# Tuning a minibinder against adenine phosphoribosyltransferase

Target, from Bordetella bronchiseptica: MLLFPGTFTMQTDYAELVRRTIRSVPDWPTPGVTFRDITPVLQDPRTFRVLIDLFVYRYMRQRLDLVAGVDARGFIVGAVLAHELNLGFVPVRKKGKLPYRTVAEEYSLEYGNAAVEMHTDSVRTGQRVLLVDDLIATGGTMLAAIKLLQRLGANVVEAAAIIDLPYLGGSAQITATGTPLYTVCQYQEGD

Starting binder, 65 residues: MSDRFDDEEFEREYYRDRFEEMSEIYKEVKKDDEFSDEEKELVKERYERISSDYREFLKELEERR

Predicted structure:
């Protein structure tokens, strides 16, 4: 007997449709790397609608005040989702790209450092924020964005992305901070 | 695994699944005192839009037959 589900019952099939539509480009940009290109998902109106609806139906069940999106592809999903949920959108940008008053957070790269920044007036203390990017690899950018939002007084209720590459460790580091993470699909090493 | 790219069959399942999911969300949110009146109204408006889209989709299919 089927009981009435409390979640999107076809989510696995729709997540798989998104995954199958992502283009995997072996040995790009360098040998040994497989680039996961979301462009075909964005170009196809059916699959793009499916992708956005996966986030919408999840987050309509949650009380959110704001969506933050990470430079640059996190802006696409983040802005569309904010609009669908009737919320505002704020960017987390690479340092140096925002005018006006900003705060920044640094994070380590294999060779040197990078930073992201946000406007000082992006959030009010206690606002419930969803943080969105397209892909989680090593997690450095997402972790820096979480710290930055928390410094501005936000409650980061969840981080979200389209793709997780768990073998690179970023998703585990994000959840170890106590921030829940949702991703539509994953790739394992060698996929 | 079966190919889910048959346009009409995919659309039928997707429109139905969207409507059913939105119906459940609306029922849950409507009864949840943690949601504000404004938040409940936004969920209601989306439910109404999704319901209307589904009815229009079914009507369009009937007109093609």
């Amino acid at each position: 007997m089927l009981l009435f589900p409390g979640t999107f019952t076809m989510q696995t099939d729709y997540a798989e449709l998104v995954r199958r539509t992502i283009r995997s480009v072996p040995d790009w940009p360098t040998p040994g790397v497989t680039f996961r290109d979301i462009t075909p998902v964005l170009q196809d109106p059916r699959t793009f609608r499916v992708l956005i609806d996966l986030f919408v139906y999840r987050y309509m069940r949650q009380r959110l005040d704001l969506v933050a999106g990470v430079d640059a592809r996190g802006f696409i999903v983040g802005a569309v989702l904010a609009h669908e949920l009737n919320l505002g959108f704020v960017p987390v940008r690479k340092k140096g790209k925002l005018p006006y008053r900003t705060v920044a957070e640094e994070y380590s790269l294999e060779y040197g450092n990078a930073a992201v920044e946000m406007h000082t007036d992006s959030v009010r203390t206690g606002q419930r924020v969803l943080l969105v990017d397209d892909l989680i690899a090593t997690g450095g950018t997402m972790l820096a964005a979480i710290k930055l939002l928390q410094r501005l007084g936000a409650n980061v209720v969840e981080a979200a992305a389209i793709i997780d590459l768990p073998y690179l460790g970023g998703s585990a580091q994000i959840t170890a901070t106590g921030t829940p993470l949702y991703t539509v699909c994953q790739y394992q090493e060698g996929d | 695994m079966s190919d889910r790219f048959d346009d009409e069959e995919f659309e039928r399942e997707y429109y139905r699944d969207r409507f059913e999911e939105m119906s459940e969300i609306y029922k849950e949110v409507k009864k949840d005192d943690e949601f504000s009146d404004e938040e409940k109204e936004l969920v209601k408006e989306r439910y109404e839009r999704i319901s209307s889209d589904y009815r229009e989709f079914l009507k369009e299919l009937e007109e093609r037959r």

The binder is built around two helices. Its N-terminal loop and first helix run across the target's L17, Y14, V50 and Y57, while its second helix sits by the target's M60. Charged target residues, including R46, D53, R61 and E84, surround these greasy spots. Every structure and binding effect here comes from computation, not measurement.

## 1. Y14→I/E39→D/V43→E

The binder is changed by Y14→I/E39→D/V43→E, and predicted binding is impaired. The mutant has no reliable pose, so its contacts can't explain why. Plausibly it misses the first-helix tyrosine, which hydrogen-bonded to target D53, or dislikes a charge where the second-helix valine touched target M60.

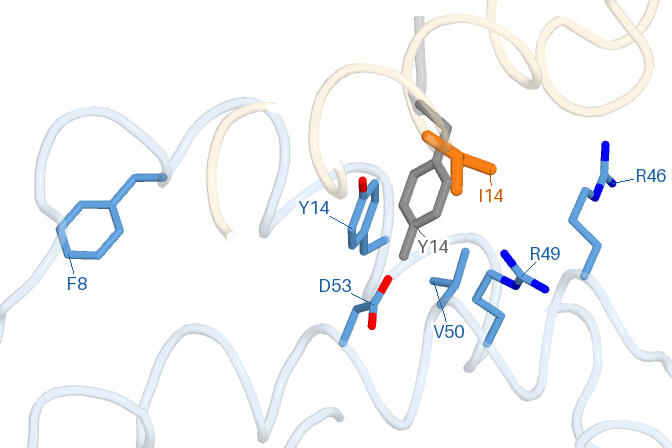
Binder Y14→I near target Y14, V50 and D53, with the old side chain gray, the new one orange and target residues blue. In every panel, a dashed line is a polar contact in that particular model; the text goes by what most predictions agree on, which may be fewer bonds.

## 2. F5→W/L42→N/R46→F

When F5→W/L42→N/R46→F is introduced, predicted binding improves greatly. In the binder's loop, W5 keeps the contact with target L17, reaches target R46 and V50, and hydrogen-bonds to target T47, which phenylalanine's ring cannot do. On the second helix, N42 adds a hydrogen bond to target N86. Binder F46 gives up salt bridges to target D53 and E84 but lies against target V56 and M60, a natural home for an aromatic ring. Credit can't be divided, and all three carry forward.

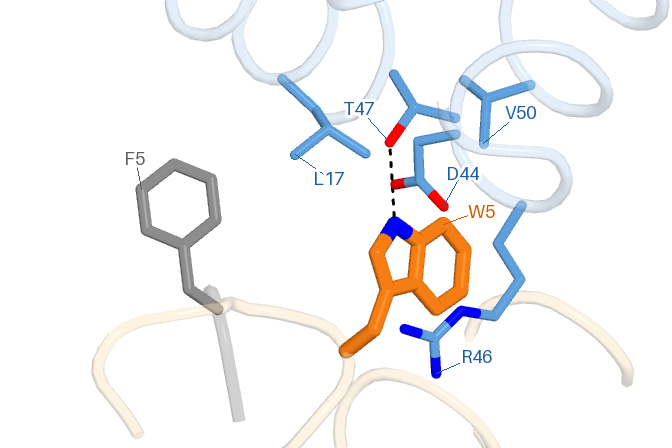
Binder F5→W near target L17, R46, T47 and V50, with the old binder laid onto the new pose.

## 3. E21→K/E39→H/E45→A

Swapped into the running best, E21→K/E39→H/E45→A boosts predicted binding. Binder H39 trades a salt bridge with target R128 for contact with target M60 and a hydrogen bond to its backbone, which may explain the gain. Binder K21 looks less helpful: it stays against target Y57 but replaces a salt bridge to target R61 with a like-charge pairing. Binder position 45 has no lasting contact either way. All three are kept.

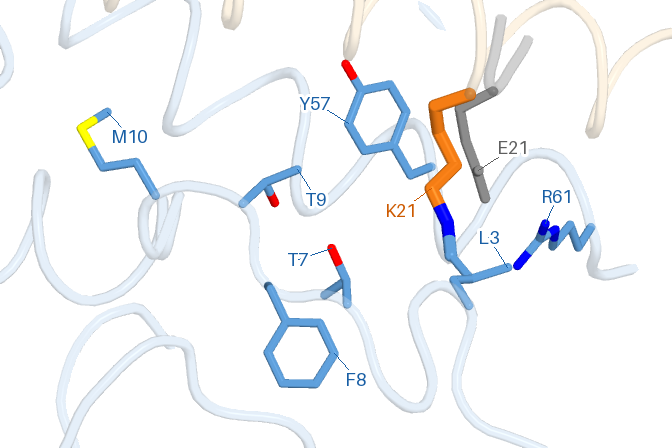
Binder E21→K near target F8, Y57 and R61.

## 4. Y14→F/E20→F/L61→V

Let's talk about Y14→F/E20→F/L61→V. It leaves predicted binding about the same. Binder F14 loses the hydrogen bond to target D53 but still touches target Y14 and V50, binder F20 picks up target F8, and binder V61 stays off the interface. Either the tyrosine hydroxyl is dispensable or the new contact offsets its loss. The running best stands.

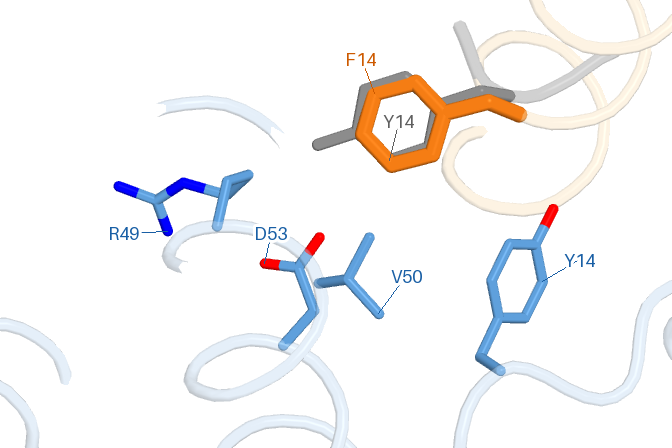
Binder Y14→F near target Y14, V50 and D53.

## 5. D53→H

The binder's D53→H variant is predicted to bind about as strongly as the running best. Neither side chain at this second-helix position stays in contact with the target, and the change is dropped.

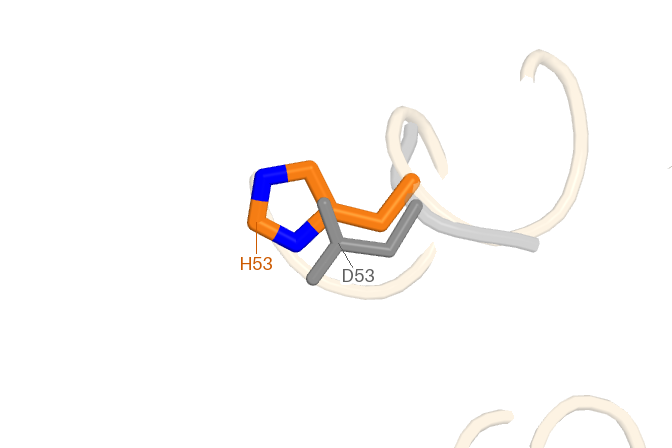
Binder D53→H, with no target residue close enough to draw.

## 6. Y14→E/D17→W/E28→Q

In the Y14→E/D17→W/E28→Q variant, the predicted interaction is greatly weakened. Binder W17 spreads over target Y14, V50, D53, L54 and Y57, but loses the aspartate's hydrogen bond to target Y14. Binder E14 leaves target V50 and D53, and binder Q28 cannot keep the salt bridge to target R61. Even the unchanged binder W5 lets go of target T47 and V50, suggesting that the first helix has been pushed out of place. Nothing is kept.

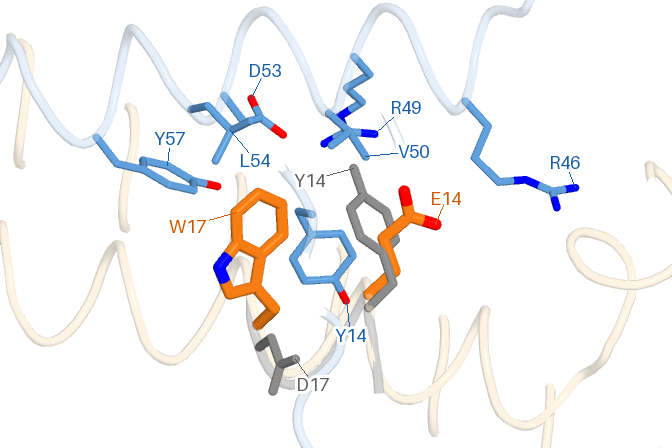
Binder D17→W and Y14→E near target Y14, R46, V50, D53 and Y57.

## 7. R4→L/M22→I/F35→M

Changing the binder by R4→L/M22→I/F35→M impairs predicted binding. Binder L4 only grazes target L17, where arginine made fuller contact. On the first helix, I22 loses target Y57 and just brushes target M60. In the connecting loop, M35 keeps phenylalanine's contacts with target R61, Q62 and R63. Shorter reach at binder positions 4 and 22 may be the cost, and the mutant is discarded.

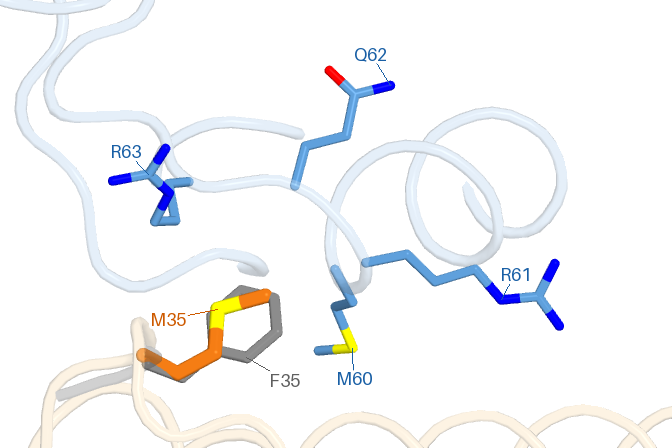
Binder F35→M near target R61, Q62 and R63.

## 8. K21→R/E24→S/F46→D

When K21→R/E24→S/F46→D enters the running best, predicted binding is much weaker. Binder R21 still lies against target Y57, and binder position 24 remains out of steady contact. Binder D46 keeps only target M60, losing V56 and E84. A small acid seems a poor cover for this hydrophobic patch, especially with target carboxylates nearby, though the arginine may share the blame. None carries forward.

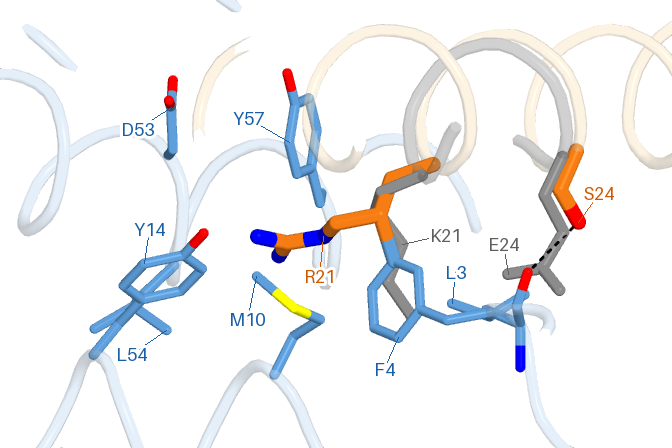
Binder K21→R and E24→S near target M10, Y14 and Y57.

## 9. Y47→L

Swapped in alone, Y47→L boosts predicted binding. Neither residue at this second-helix position holds a contact with the target, so the interface doesn't explain it. Leucine favors helices and might settle the binder's own fold. It joins the running best.

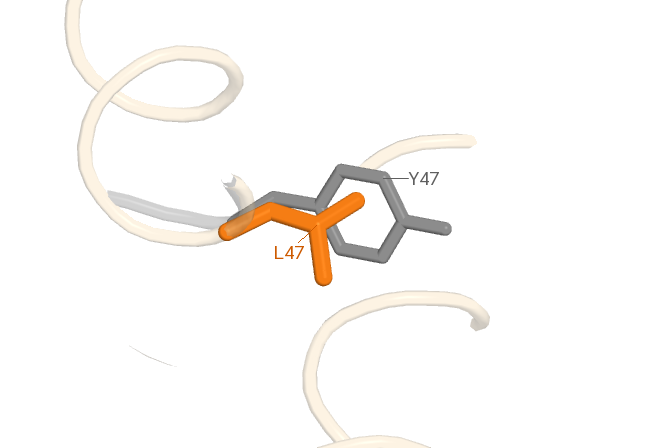
Binder Y47→L, with no target residue within drawing range.

## 10. R18→H/E20→V/F46→T

Now take R18→H/E20→V/F46→T. It badly hurts predicted binding. On the first helix, H18 swaps a salt bridge with target D53 for hydrogen bonds to target D53 and Y57, while V20 loses a faint touch of target F8. Binder T46 keeps target M60 but not V56. As in mutant 8, losing that ring accompanies a large drop, though neither mutant isolates it. The running best stays.

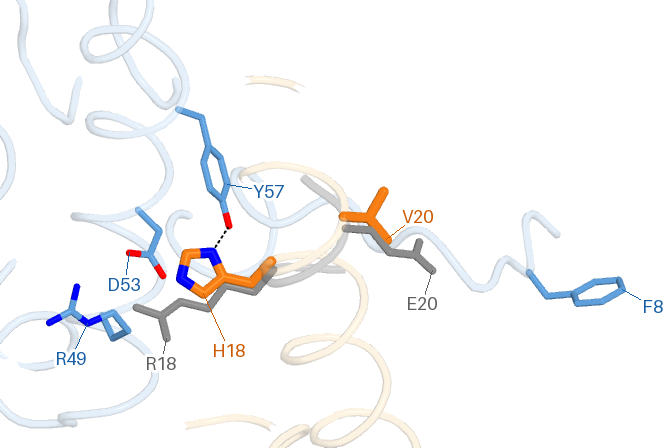
Binder R18→H and E20→V near target F8, R49, D53 and Y57.

## 11. D3→N/V43→A/D53→H

The D3→N/V43→A/D53→H variant is expected to bind about equally well. Binder N3 gives up the loop's salt bridge to target R46, binder A43 still reaches target M60, and binder H53 again has no steady partner. The salt bridge appears expendable and a smaller residue at 43 tolerable, but nothing is adopted.

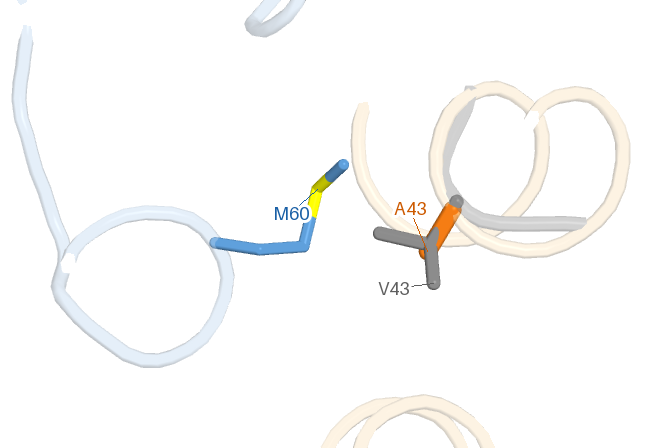
Binder V43→A beside target M60.

## 12. F10→T/E24→D/N42→S

In the F10→T/E24→D/N42→S variant, the modelled interaction is weakened. On the first helix, T10 loses phenylalanine's contacts with target T12, Y14 and L17, while D24 gains target F4. Binder S42 hydrogen-bonds to target N86 but no longer to the backbone of target E84. The missing ring is a reasonable suspect, and the changes are dropped.

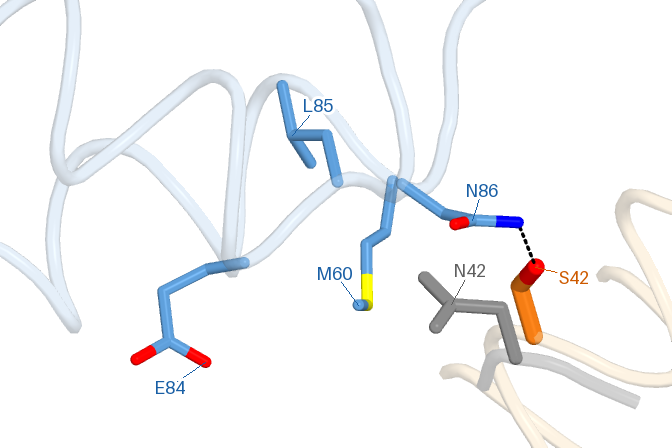
Binder N42→S near target E84, L85 and N86.

## 13. E34→R

The binder is changed by E34→R, with no net effect on predicted binding. This loop glutamate only skimmed target R63, and arginine now puts a like charge near it. An exposed, flexible position can probably absorb that. The running best is unchanged.

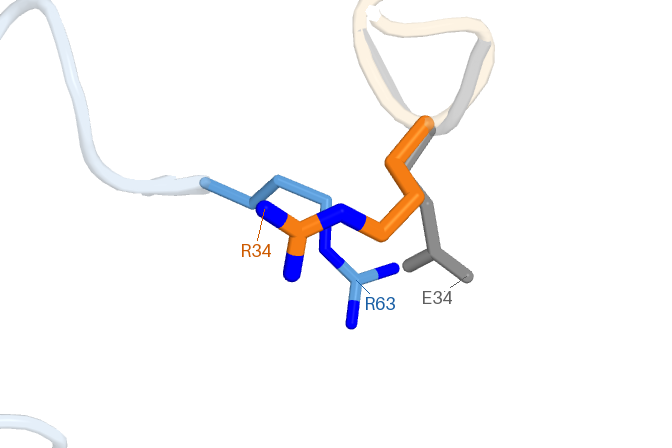
Binder E34→R beside target R63.

## 14. V43→R

When V43→R is introduced, predicted binding is sharply weakened. Binder R43 touches target M60 and hydrogen-bonds to the backbones of target M60 and L85. However, binder H39, a turn away, loses both its contact and its hydrogen bond with target M60. The long side chain seems to displace a useful neighbor, and valine stays.

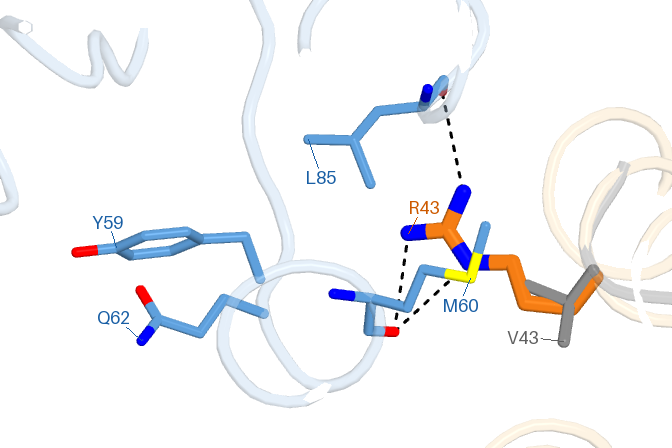
Binder V43→R near target M60, Q62 and L85.

## 15. F10→Y/K21→R/V43→I

Swapped into the running best, F10→Y/K21→R/V43→I severely impairs predicted binding. Binder Y10 hydrogen-bonds to target D13 and keeps target L17, but leaves target T12 and Y14. Binder R21 extends to target Q11 and Y14, while binder I43 stays on target M60. The contacts single out no cause, although K21→R also featured in the large loss of mutant 8. None is kept.

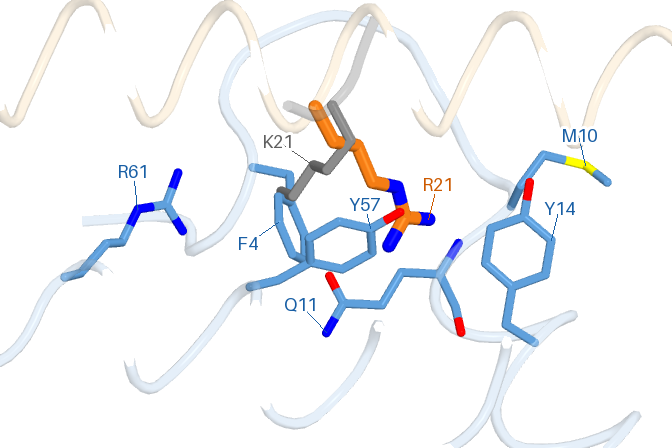
Binder K21→R near target Q11, Y14, Y57 and R61.

## What this target wants

The best design is mutant 9, carrying F5→W/E21→K/E39→H/L42→N/E45→A/R46→F/Y47→L. It has a confidently modelled interface and is predicted to bind far better than the start.

Final binder: MSDRWDDEEFEREYYRDRFEKMSEIYKEVKKDDEFSDEHKENVKAFLERISSDYREFLKELEERR

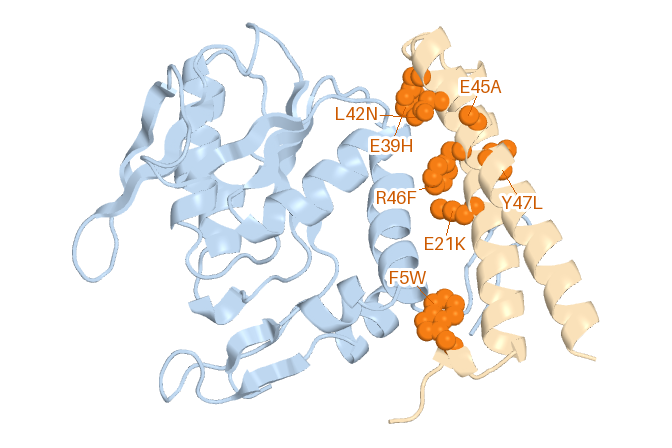
The final complex, with the target pale blue, the binder pale orange and side chains that differ from the start as orange spheres.

The predictions favor aromatic cover on two hydrophobic patches. Binder W5, F10 and Y14 cover the one around target Y14, L17 and V50, and binder F46 covers target V56 and M60. Between them, binder M22 and I25 lie against target Y57. Polar side chains secure the edges: binder D17 bonds to target Y14, R18 to target D53, E28 to target R61, and H39 and N42 to the target's backbone. Most of these preferences are inferred from grouped changes.

The predictions also favor a small, nonpolar residue at binder 43 and leucine over tyrosine at 47, while binder positions 34 and 53 look permissive. Avoid arginine at 43, and be wary of it at 21, of bulk at 17, and of replacing the rings at 10, 14 or 46 with small or acidic residues. New contacts can be a bad trade when they displace existing ones.